The target is a DUF4760 domain-containing protein.

Target sequence: MSWDSVSYWIEHHPGLASWVQAVGSIAAIMAAIWIASRDSRMRRIAEAESEKNAVIRAEAVVKEAALRVRLAIDVHEGLTPPQKEMISTGLNQSLQHLTEVISSNGVKSVVYTQLFLTRVAVEDVALLVSAITPEDSWSEYSLQSVQKRLDGIESAHSALVAMH

Starting minibinder sequence: MRYRRMSIVDIIILKAMFKLRKVRRKFFKKGNIEAADSLTDFFQKLMKAIFEVEDEDEQEKAAKKAYREFDKKIKELEKKR

This is the structural model for those sequences.
């Protein structure tokens, strides 16, 4: 549309010229609002996505930790040296994953708390498993201690699920 | 992937976790599973207290105080056995 065509159209439609001016002013205002909102919204969206991803990752590693500790409880009787090594390896892998998520971006204080509490519990179980001789059954107190740590991990998992 | 910057509170907690591991191994070697379990319970309570503090400067003070309380708890448990 050429400049001459626009001018001619406006001159021959006086009410339309007013309407075009009103739309133009509204568009300029909306563009200014959109530009200001976009910068602020984009930051909030990026921060929200990072925090959401951190909660998802935290839930996954805490669930992994619970499964690894549960496995140790399920096979505690007659633990063979290969089984002990498998359990210890799994617990140590879980500790690595927990540390990585604790260190990751987007982890808020409430998530951080659950991850650290879980990591302490998993390390506690890992140390206990490493101290048990393969020929020995777990004492009743050791089993109760590991169960208590598992209950704490499951509580942390529930707290993280509630944050979704 | 971006990693968060390590704070002074993080360093204090990591130092405490290394000490927790060392002391728990000592208790396990002596067969004192009860002392090890009690220490872990106490440490987890201290961690909850630290992370409930919202202000970063106050959280640092809380972490330093908690570390001193952790050391006192260790000495207390060592005297029992």
């Amino acid at each position: 549309m050429s400049w001459d065509s626009v001018s001619y159209w406006i001159e021959h439609h006086p009410g339309l010229a007013s309407w075009v001016q009103a739309v133009g002013s509204i568009a300029a205002i909306m563009a200014a609002i959109w530009i200001a909102s976009r910068d602020s919204r984009m930051r909030r969206i990026a921060e929200a996505e990072s925090e959401k991803n951190a909660v998802i990752r935290a839930e996954a590693v805490v669930k992994e930790a619970a499964l690894r500790v549960r496995l140790a409880i399920d096979v505690h009787e007659g633990l063979t040296p290969p089984q002990k090594e498998m359990i210890s390896t799994g617990l140590n892998q879980s500790l690595q994953h927990l540390t990585e998520v604790i260190s990751s971006n987007g982890v808020k204080s409430v998530v951080y708390t659950q991850l650290f509490l879980t990591r302490v519990a998993v390390e506690d179980v890992a140390l206990l498993v490493s101290a048990i001789t393969p020929e020995d059954s777990w004492s009743e107190y050791s089993l109760q201690s590991v169960q208590k740590r598992l209950d704490g991990i499951e509580s942390a998992h529930s707290a993280l699920v509630a944050m979704h | 992937m971006r990693y968060r910057r390590m704070s002074i509170v993080d360093i204090i907690i990591l130092k405490a976790m290394f000490k927790l591991r060392k002391v728990r191994r000592k208790f396990f070697k002596k067969g004192n599973i009860e002392a090890a379990d009690s220490l872990t319970d106490f440490f987890q309570k201290l961690m909850k207290a630290i992370f409930e503090v919202e202000d970063e400067d106050e959280q640092e003070k809380a972490a330093k105080k908690a570390y001193r309380e952790f050391d006192k708890k260790i000495k207390e448990l060592e005297k029992k056995r």

Every structure here was predicted, and every statement about binding was inferred from those predictions, with nothing measured.

## Step 1: I33A

We began in the binder's second helix with I33A, which trimmed an isoleucine that rested against the target's Tyr141.

The variant ranked lower than the starting design, which remained the baseline. Alanine hardly reached Tyr141, and the binder shifted. Its Glu34 also left that tyrosine and its Arg24 stopped packing against the target's Asp124 and Leu127, while new contacts formed around the target's Ser109 and Tyr112. The larger side chain had probably helped seat the helix in this design.

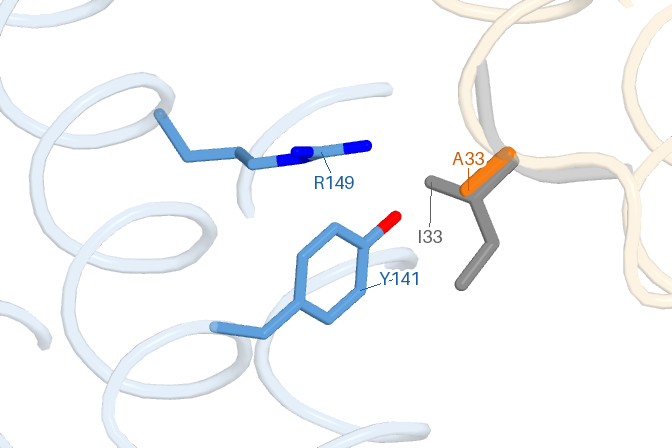
I33A near the target's Tyr141 and Arg149, with the old binder laid onto the new pose, the old side chain gray, the new one orange and target residues blue. Throughout, dashed lines are the polar contacts of just the one model drawn; the text goes by what most predictions agree on, which may be fewer bonds.

## Step 2: D37F

Further along that helix, D37F exchanged an acid for an aromatic ring. The binder's Asp37 had hydrogen-bonded to the target's Tyr141 and Ser145 and formed salt bridges with Lys148 and Arg149, but it also sat close to the negatively charged Asp124.

Predicted affinity rose, and D37F became part of the baseline. The ring lay against the target's Asp124, Ser145 and Arg149, and the backbone hydrogen bond with Arg149 survived. The binder's Leu20 and Arg24 also gained contacts with the target's Val120. Removing a repulsion and adding nonpolar surface apparently outweighed the lost salt bridges.

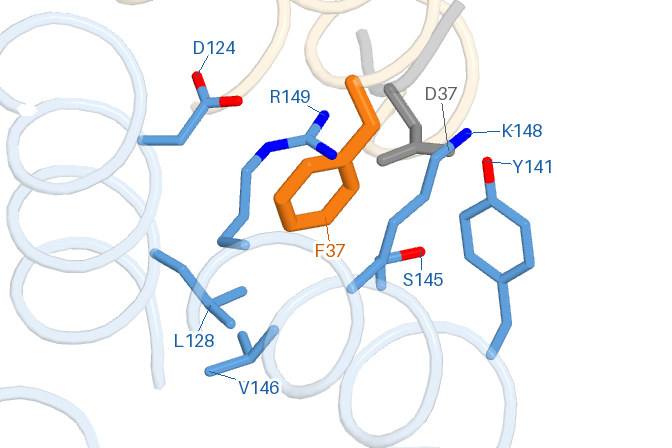
D37F among the target's Asp124, Leu128, Tyr141, Ser145, Lys148 and Arg149.

## Step 3: F28L

Over in the binder's first helix, Phe28 touched the target's Leu127 and Leu128. F28L kept the position hydrophobic but made it smaller.

This design scored far below the baseline and was set aside. The prediction could not place it on the target with confidence, so there were no reliable contacts to read. Perhaps this particular baseline had too little grip elsewhere to spare any packing here.

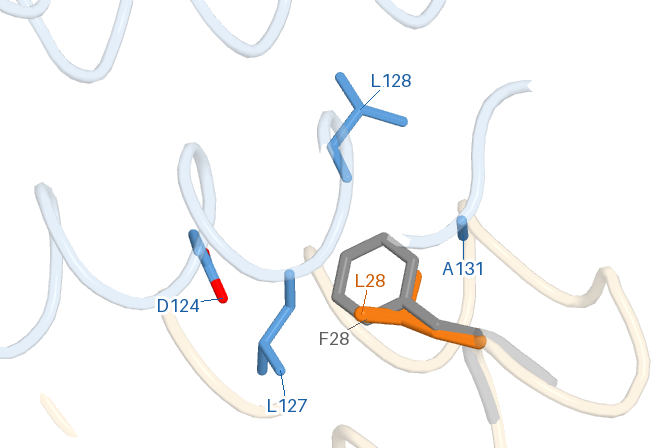
F28L beside the target's Leu127, Leu128 and Ala131, with the variant laid onto the earlier design's pose.

## Step 4: R24P

The substitution R24P came one turn earlier. The binder's Arg24 formed salt bridges with the target's Glu123 and Asp124, hydrogen-bonded to the backbone of Val120 and leaned on Leu127.

Predicted affinity fell steeply, and the baseline kept its arginine. No trustworthy arrangement of the complex emerged. Proline has no charge to offer the acids and no backbone NH to sustain a helix, and either shortcoming could have been responsible.

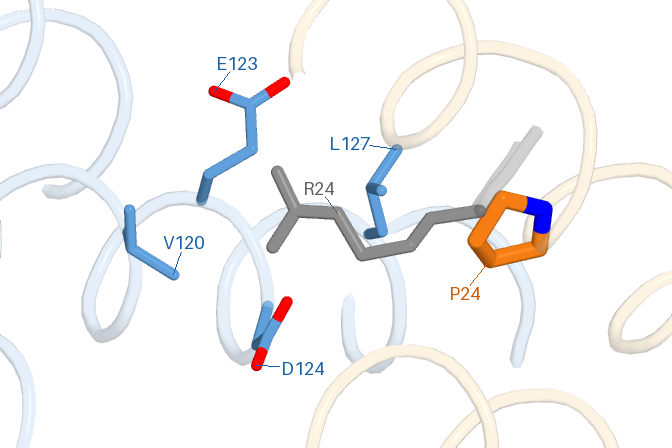
R24P with the target's Val120, Glu123, Asp124 and Leu127.

## Step 5: E34P

E34P placed a proline early in the binder's second helix, where Glu34 lay against the target's Tyr141.

The design ranked far lower and was dropped. Proline still touched Tyr141, but the binder moved: its Ile33 lost that tyrosine, and its Thr40 pulled away from the target's Val120 and Arg149. The rigid ring may have changed how the helix sat, although the contacts do not fully explain so large a fall.

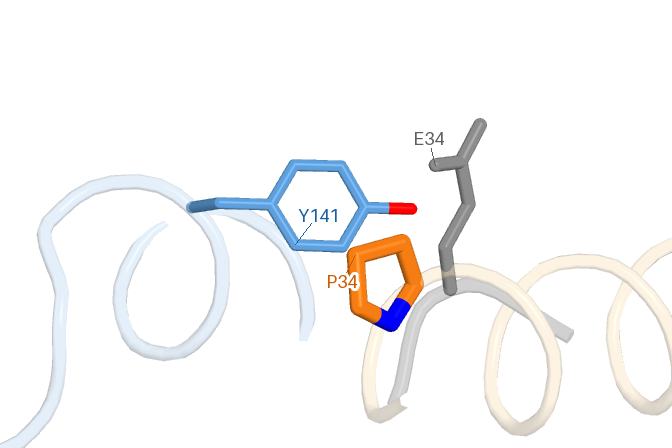
E34P next to the target's Tyr141.

## Step 6: T40S

Now consider the binder's Thr40, also in the second helix, which hydrogen-bonded to the target's Asp124 and nestled against Val120 and Arg149. T40S removed its methyl group and left the hydroxyl.

Predicted affinity was essentially unchanged, so threonine stayed. Serine preserved the hydrogen bond but gave up the packing. In a shifted pose, the binder's Phe43 reached the target's Phe116, while its Leu20 lost Val120 and its Gln44 lost a hydrogen bond to Leu117. The methyl seemed dispensable, at least with the hydroxyl still there.

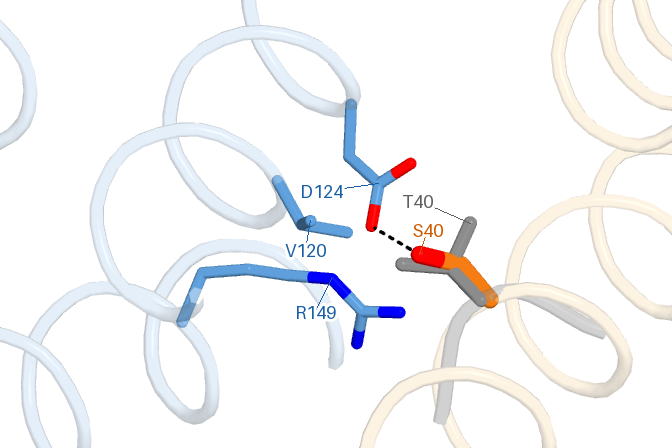
T40S near the target's Val120, Asp124 and Arg149, with the old binder laid onto the new pose.

## Step 7: F37E

F37E returned to the binder's position 37, putting glutamate in place of the ring that contacted the target's Asp124, Ser145 and Arg149.

Down went the predicted affinity, by a large margin, and Phe37 was retained. The variant's position on the target was uncertain. Glutamate presumably sacrificed the nonpolar packing and brought a negative charge back near Asp124. Both acids tried here had now ranked lower than phenylalanine, despite the positive charges nearby on the target.

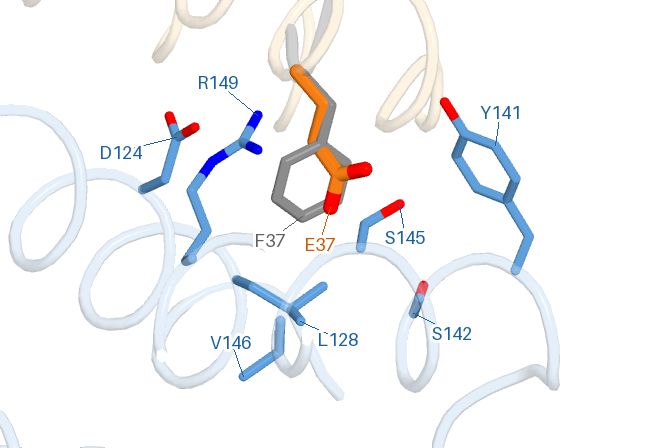
F37E among the target's Asp124, Leu128, Tyr141, Ser145 and Arg149, with the variant laid onto the earlier design's pose.

## Step 8: F43Y

In the binder's second helix, Phe43 sat against the target's Val120. F43Y added a hydroxyl to the tip of its ring.

The result scored well below the baseline, a large loss, and was not kept. Tyrosine still met Val120, but the binder was displaced. Its Arg24 lost the hydrogen bond to that valine's backbone, and its Arg21 came close to the target's like-charged Arg119. A plausible reading is that this hydrophobic spot had no comfortable place for a polar group.

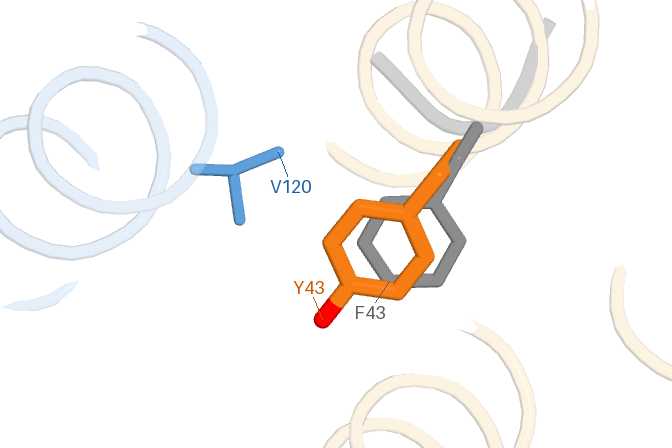
F43Y beside the target's Val120, with the old binder laid onto the new pose.

## Step 9: Q44W

Next door, the binder's Gln44 touched the target's Leu117 and Val120 and hydrogen-bonded to the backbone of Leu117. Q44W replaced it with tryptophan.

The variant ranked far lower, leaving the baseline as it was. The prediction did not settle on a dependable binding mode. Hydrophobic neighbors might seem to invite an indole ring, but it was probably too bulky for the space between binder and target.

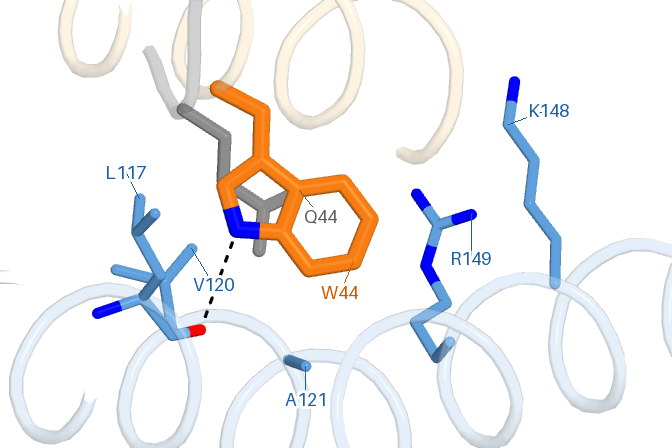
Q44W with the target's Leu117, Val120, Ala121, Lys148 and Arg149.

## Step 10: D41W

D41W put tryptophan one turn earlier, where the binder's Asp41 formed salt bridges with the target's Lys148 and Arg149.

Predicted affinity dropped sharply, and the aspartate stayed. Here too, the modelled complex was too uncertain to interpret. With Asp37 already gone, this substitution removed the remaining acidic partner of those basic residues. That is a likely cause, though we cannot separate lost charge from added bulk.

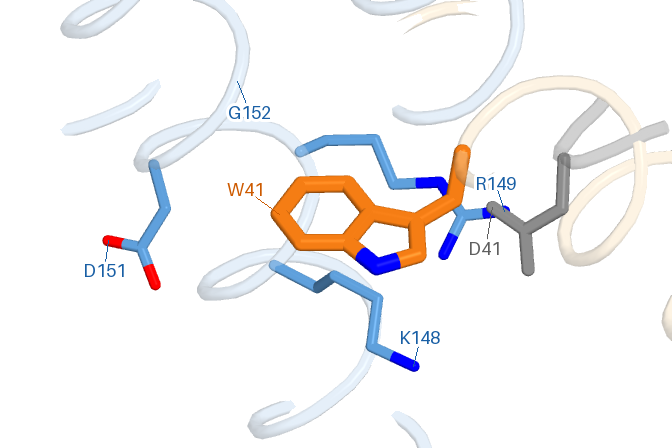
D41W near the target's Lys148, Arg149, Asp151 and Gly152.

## Step 11: Y3F

Let us turn to the loop at the binder's N-terminus, where Tyr3 touched the target's Ser103. Y3F took away its hydroxyl.

This variant scored below the baseline and was left behind. Phenylalanine only grazed the target's Asn105, and far away the binder's Thr40 lost its contact with Val120. The hydroxyl may have helped position the loop, but no hydrogen bond from it to the target had been seen, so the cause remained unclear.

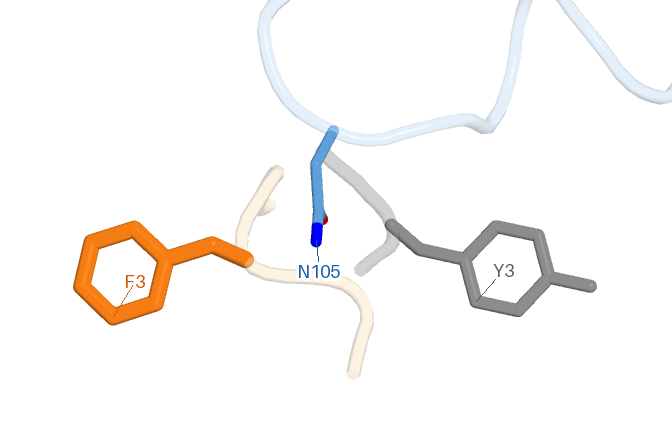
Y3F near the target's Asn105, with the old binder laid onto the new pose.

## Step 12: M17H

In the binder's first helix, Met17 lay against the target's Phe116. M17H exchanged that flexible side chain for a polar ring.

Predicted affinity rose greatly, and the baseline now carried both D37F and M17H. Histidine kept the contact with Phe116 and added a hydrogen bond to the target's Glu123. The binder's Phe43 also reached Phe116, although some packing by its Arg24, Ile33 and Thr40 disappeared. Histidine likely suited this spot because it could serve an aromatic neighbor and an acidic one at once.

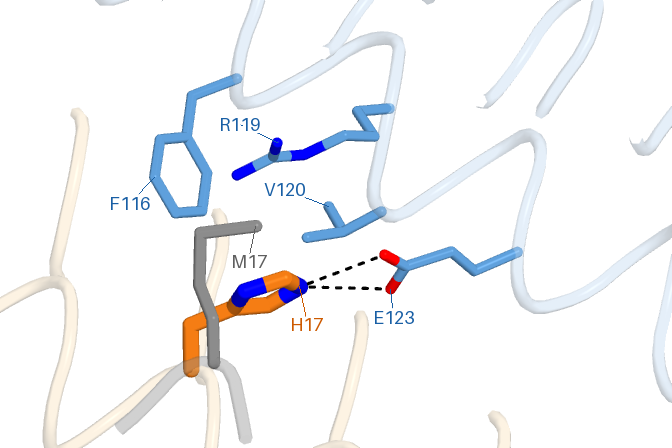
M17H with the target's Phe116, Arg119, Val120 and Glu123.

## Step 13: R24Q

R24Q put a neutral, helix-compatible residue at the binder's position 24. Arginine there still paired with the target's Glu123 and Asp124, bonded to the Val120 backbone and touched Leu127.

The design ranked lower, so Arg24 remained. Glutamine managed only a hydrogen bond to Asp124. The binder's Arg21 took over contacts with Val120, Asp124 and Leu127, while its His17 lost the target's Phe116. Taken with the proline result, this suggested that the acidic patch favored a long, positive side chain here, and that a neighbor could not fully stand in.

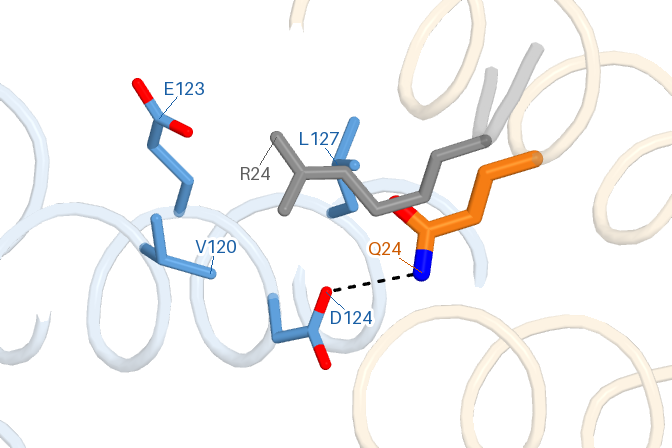
R24Q with the target's Val120, Glu123, Asp124 and Leu127.

## Step 14: F28L with His17

F28L came up again, this time in a binder containing His17. As before, Phe28 touched the target's Leu127 and Leu128.

The variant scored about level with the baseline, which kept phenylalanine. Leucine held Leu127 but not Leu128, and the binder's Ile33 regained the target's Tyr141 as its Phe37 lost it. Notice that the same substitution had been very costly in step 3. The two backgrounds differed only by M17H, so histidine may have secured the interface enough to tolerate a smaller residue here.

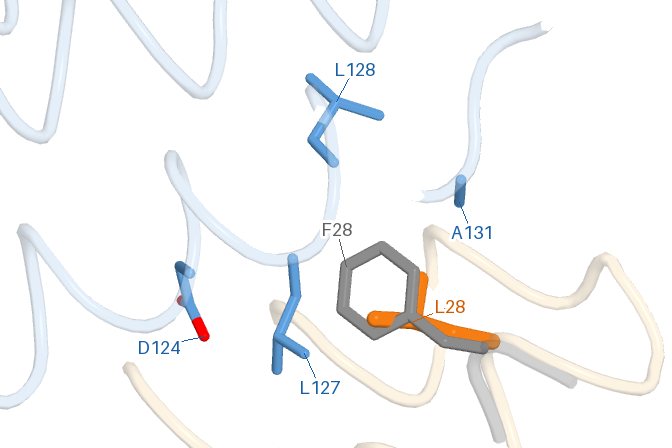
F28L beside the target's Asp124, Leu127, Leu128 and Ala131.

## Step 15: Q44S

Q44S shortened the binder's Gln44, which still contacted the target's Leu117 and Val120 and hydrogen-bonded to the Leu117 backbone.

Predicted affinity held about steady, and the substitution was not adopted. Serine made only marginal contact with those residues, and the hydrogen bond was gone. Glutamine's contacts therefore seemed to add little in this baseline. That fitted crowding as the explanation for tryptophan, although tryptophan had been tried before His17 arrived.

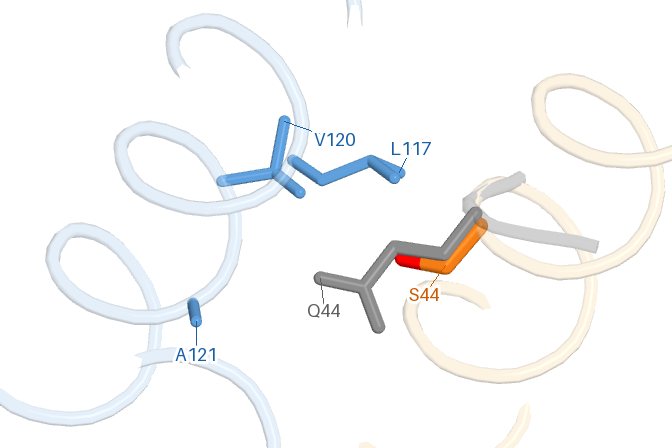
Q44S near the target's Leu117, Val120 and Ala121.

## Step 16: R21L

Between His17 and Arg24 in the binder's first helix, Arg21 rested against the target's Glu123. R21L made this position uncharged and hydrophobic.

It ranked far lower than the baseline, and arginine was kept. Leucine scarcely reached Glu123, though the binder's Arg24 regained its packing against the target's Asp124. Those small changes do not account for the size of the drop. Positive charge near the target's acids may have mattered even without a direct salt bridge.

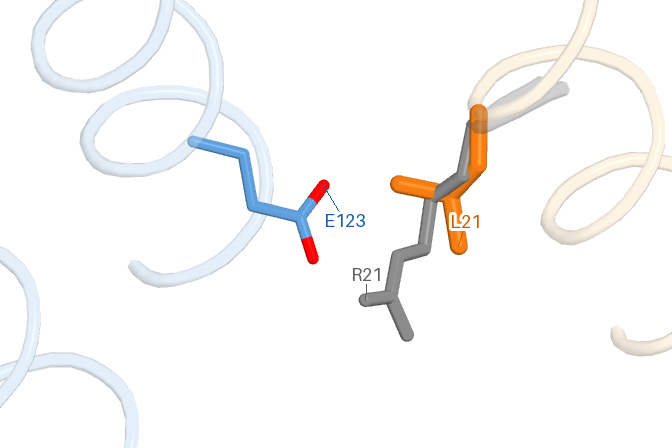
R21L beside the target's Glu123.

## Step 17: F37L

In the current baseline, the binder's Phe37 contacted the target's Asp124, Leu128, Tyr141, Ser145 and Arg149. F37L offered a smaller, nonaromatic hydrophobe.

Predicted affinity barely moved, and Phe37 stayed. Leucine kept all those partners except Ser145, along with the backbone hydrogen bond to Arg149. Seen beside aspartate and glutamate, it suggested that this site favored uncharged, hydrophobic bulk and did not require a ring.

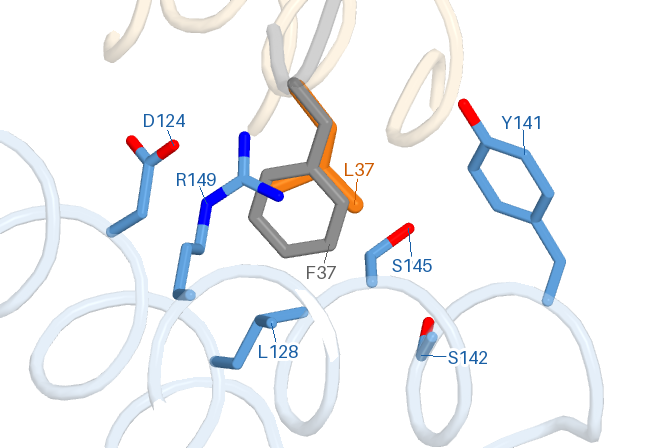
F37L among the target's Asp124, Leu128, Tyr141, Ser145 and Arg149.

## What the predictions favor

The best design combined D37F and M17H. It ranked far higher than the starting binder and had a confidently predicted interface.

Final sequence: MRYRRMSIVDIIILKAHFKLRKVRRKFFKKGNIEAAFSLTDFFQKLMKAIFEVEDEDEQEKAAKKAYREFDKKIKELEKKR

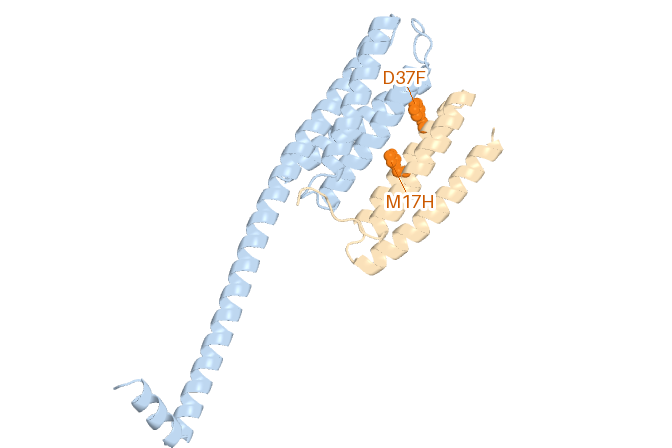
The whole final complex, with the target pale blue, the binder pale orange and the side chains that differ from the start as orange spheres.

So what does this target want? Along the binder's first helix, the predictions favor histidine at 17, reaching the target's Phe116 and Glu123, with arginines at 21 and 24 facing the acidic patch of Glu123 and Asp124. Binder position 28 meets the target's Leu127 and Leu128, and phenylalanine is the safer choice, since leucine matched it only with His17 present.

Along the second helix, they favor phenylalanine or leucine at 37, beside the target's Asp124, but aspartate at 41, facing Lys148 and Arg149. Threonine or serine at 40 can hydrogen-bond to Asp124, and phenylalanine at 43 covers Phe116 and Val120. Glutamine or serine suits 44. The binder's Ile13, Met47 and Phe51 complete the modelled hydrophobic contact around the target's Tyr112 and Phe116, but were never varied.

The predictions disfavor an acid at binder position 37, loss of either arginine at 21 or 24, proline at 24 or 34, tryptophan at 41 or 44, and a hydroxyl on the ring at 43. To a lesser degree, they also argue against shrinking the binder's Ile33 to alanine or removing the hydroxyl from its Tyr3.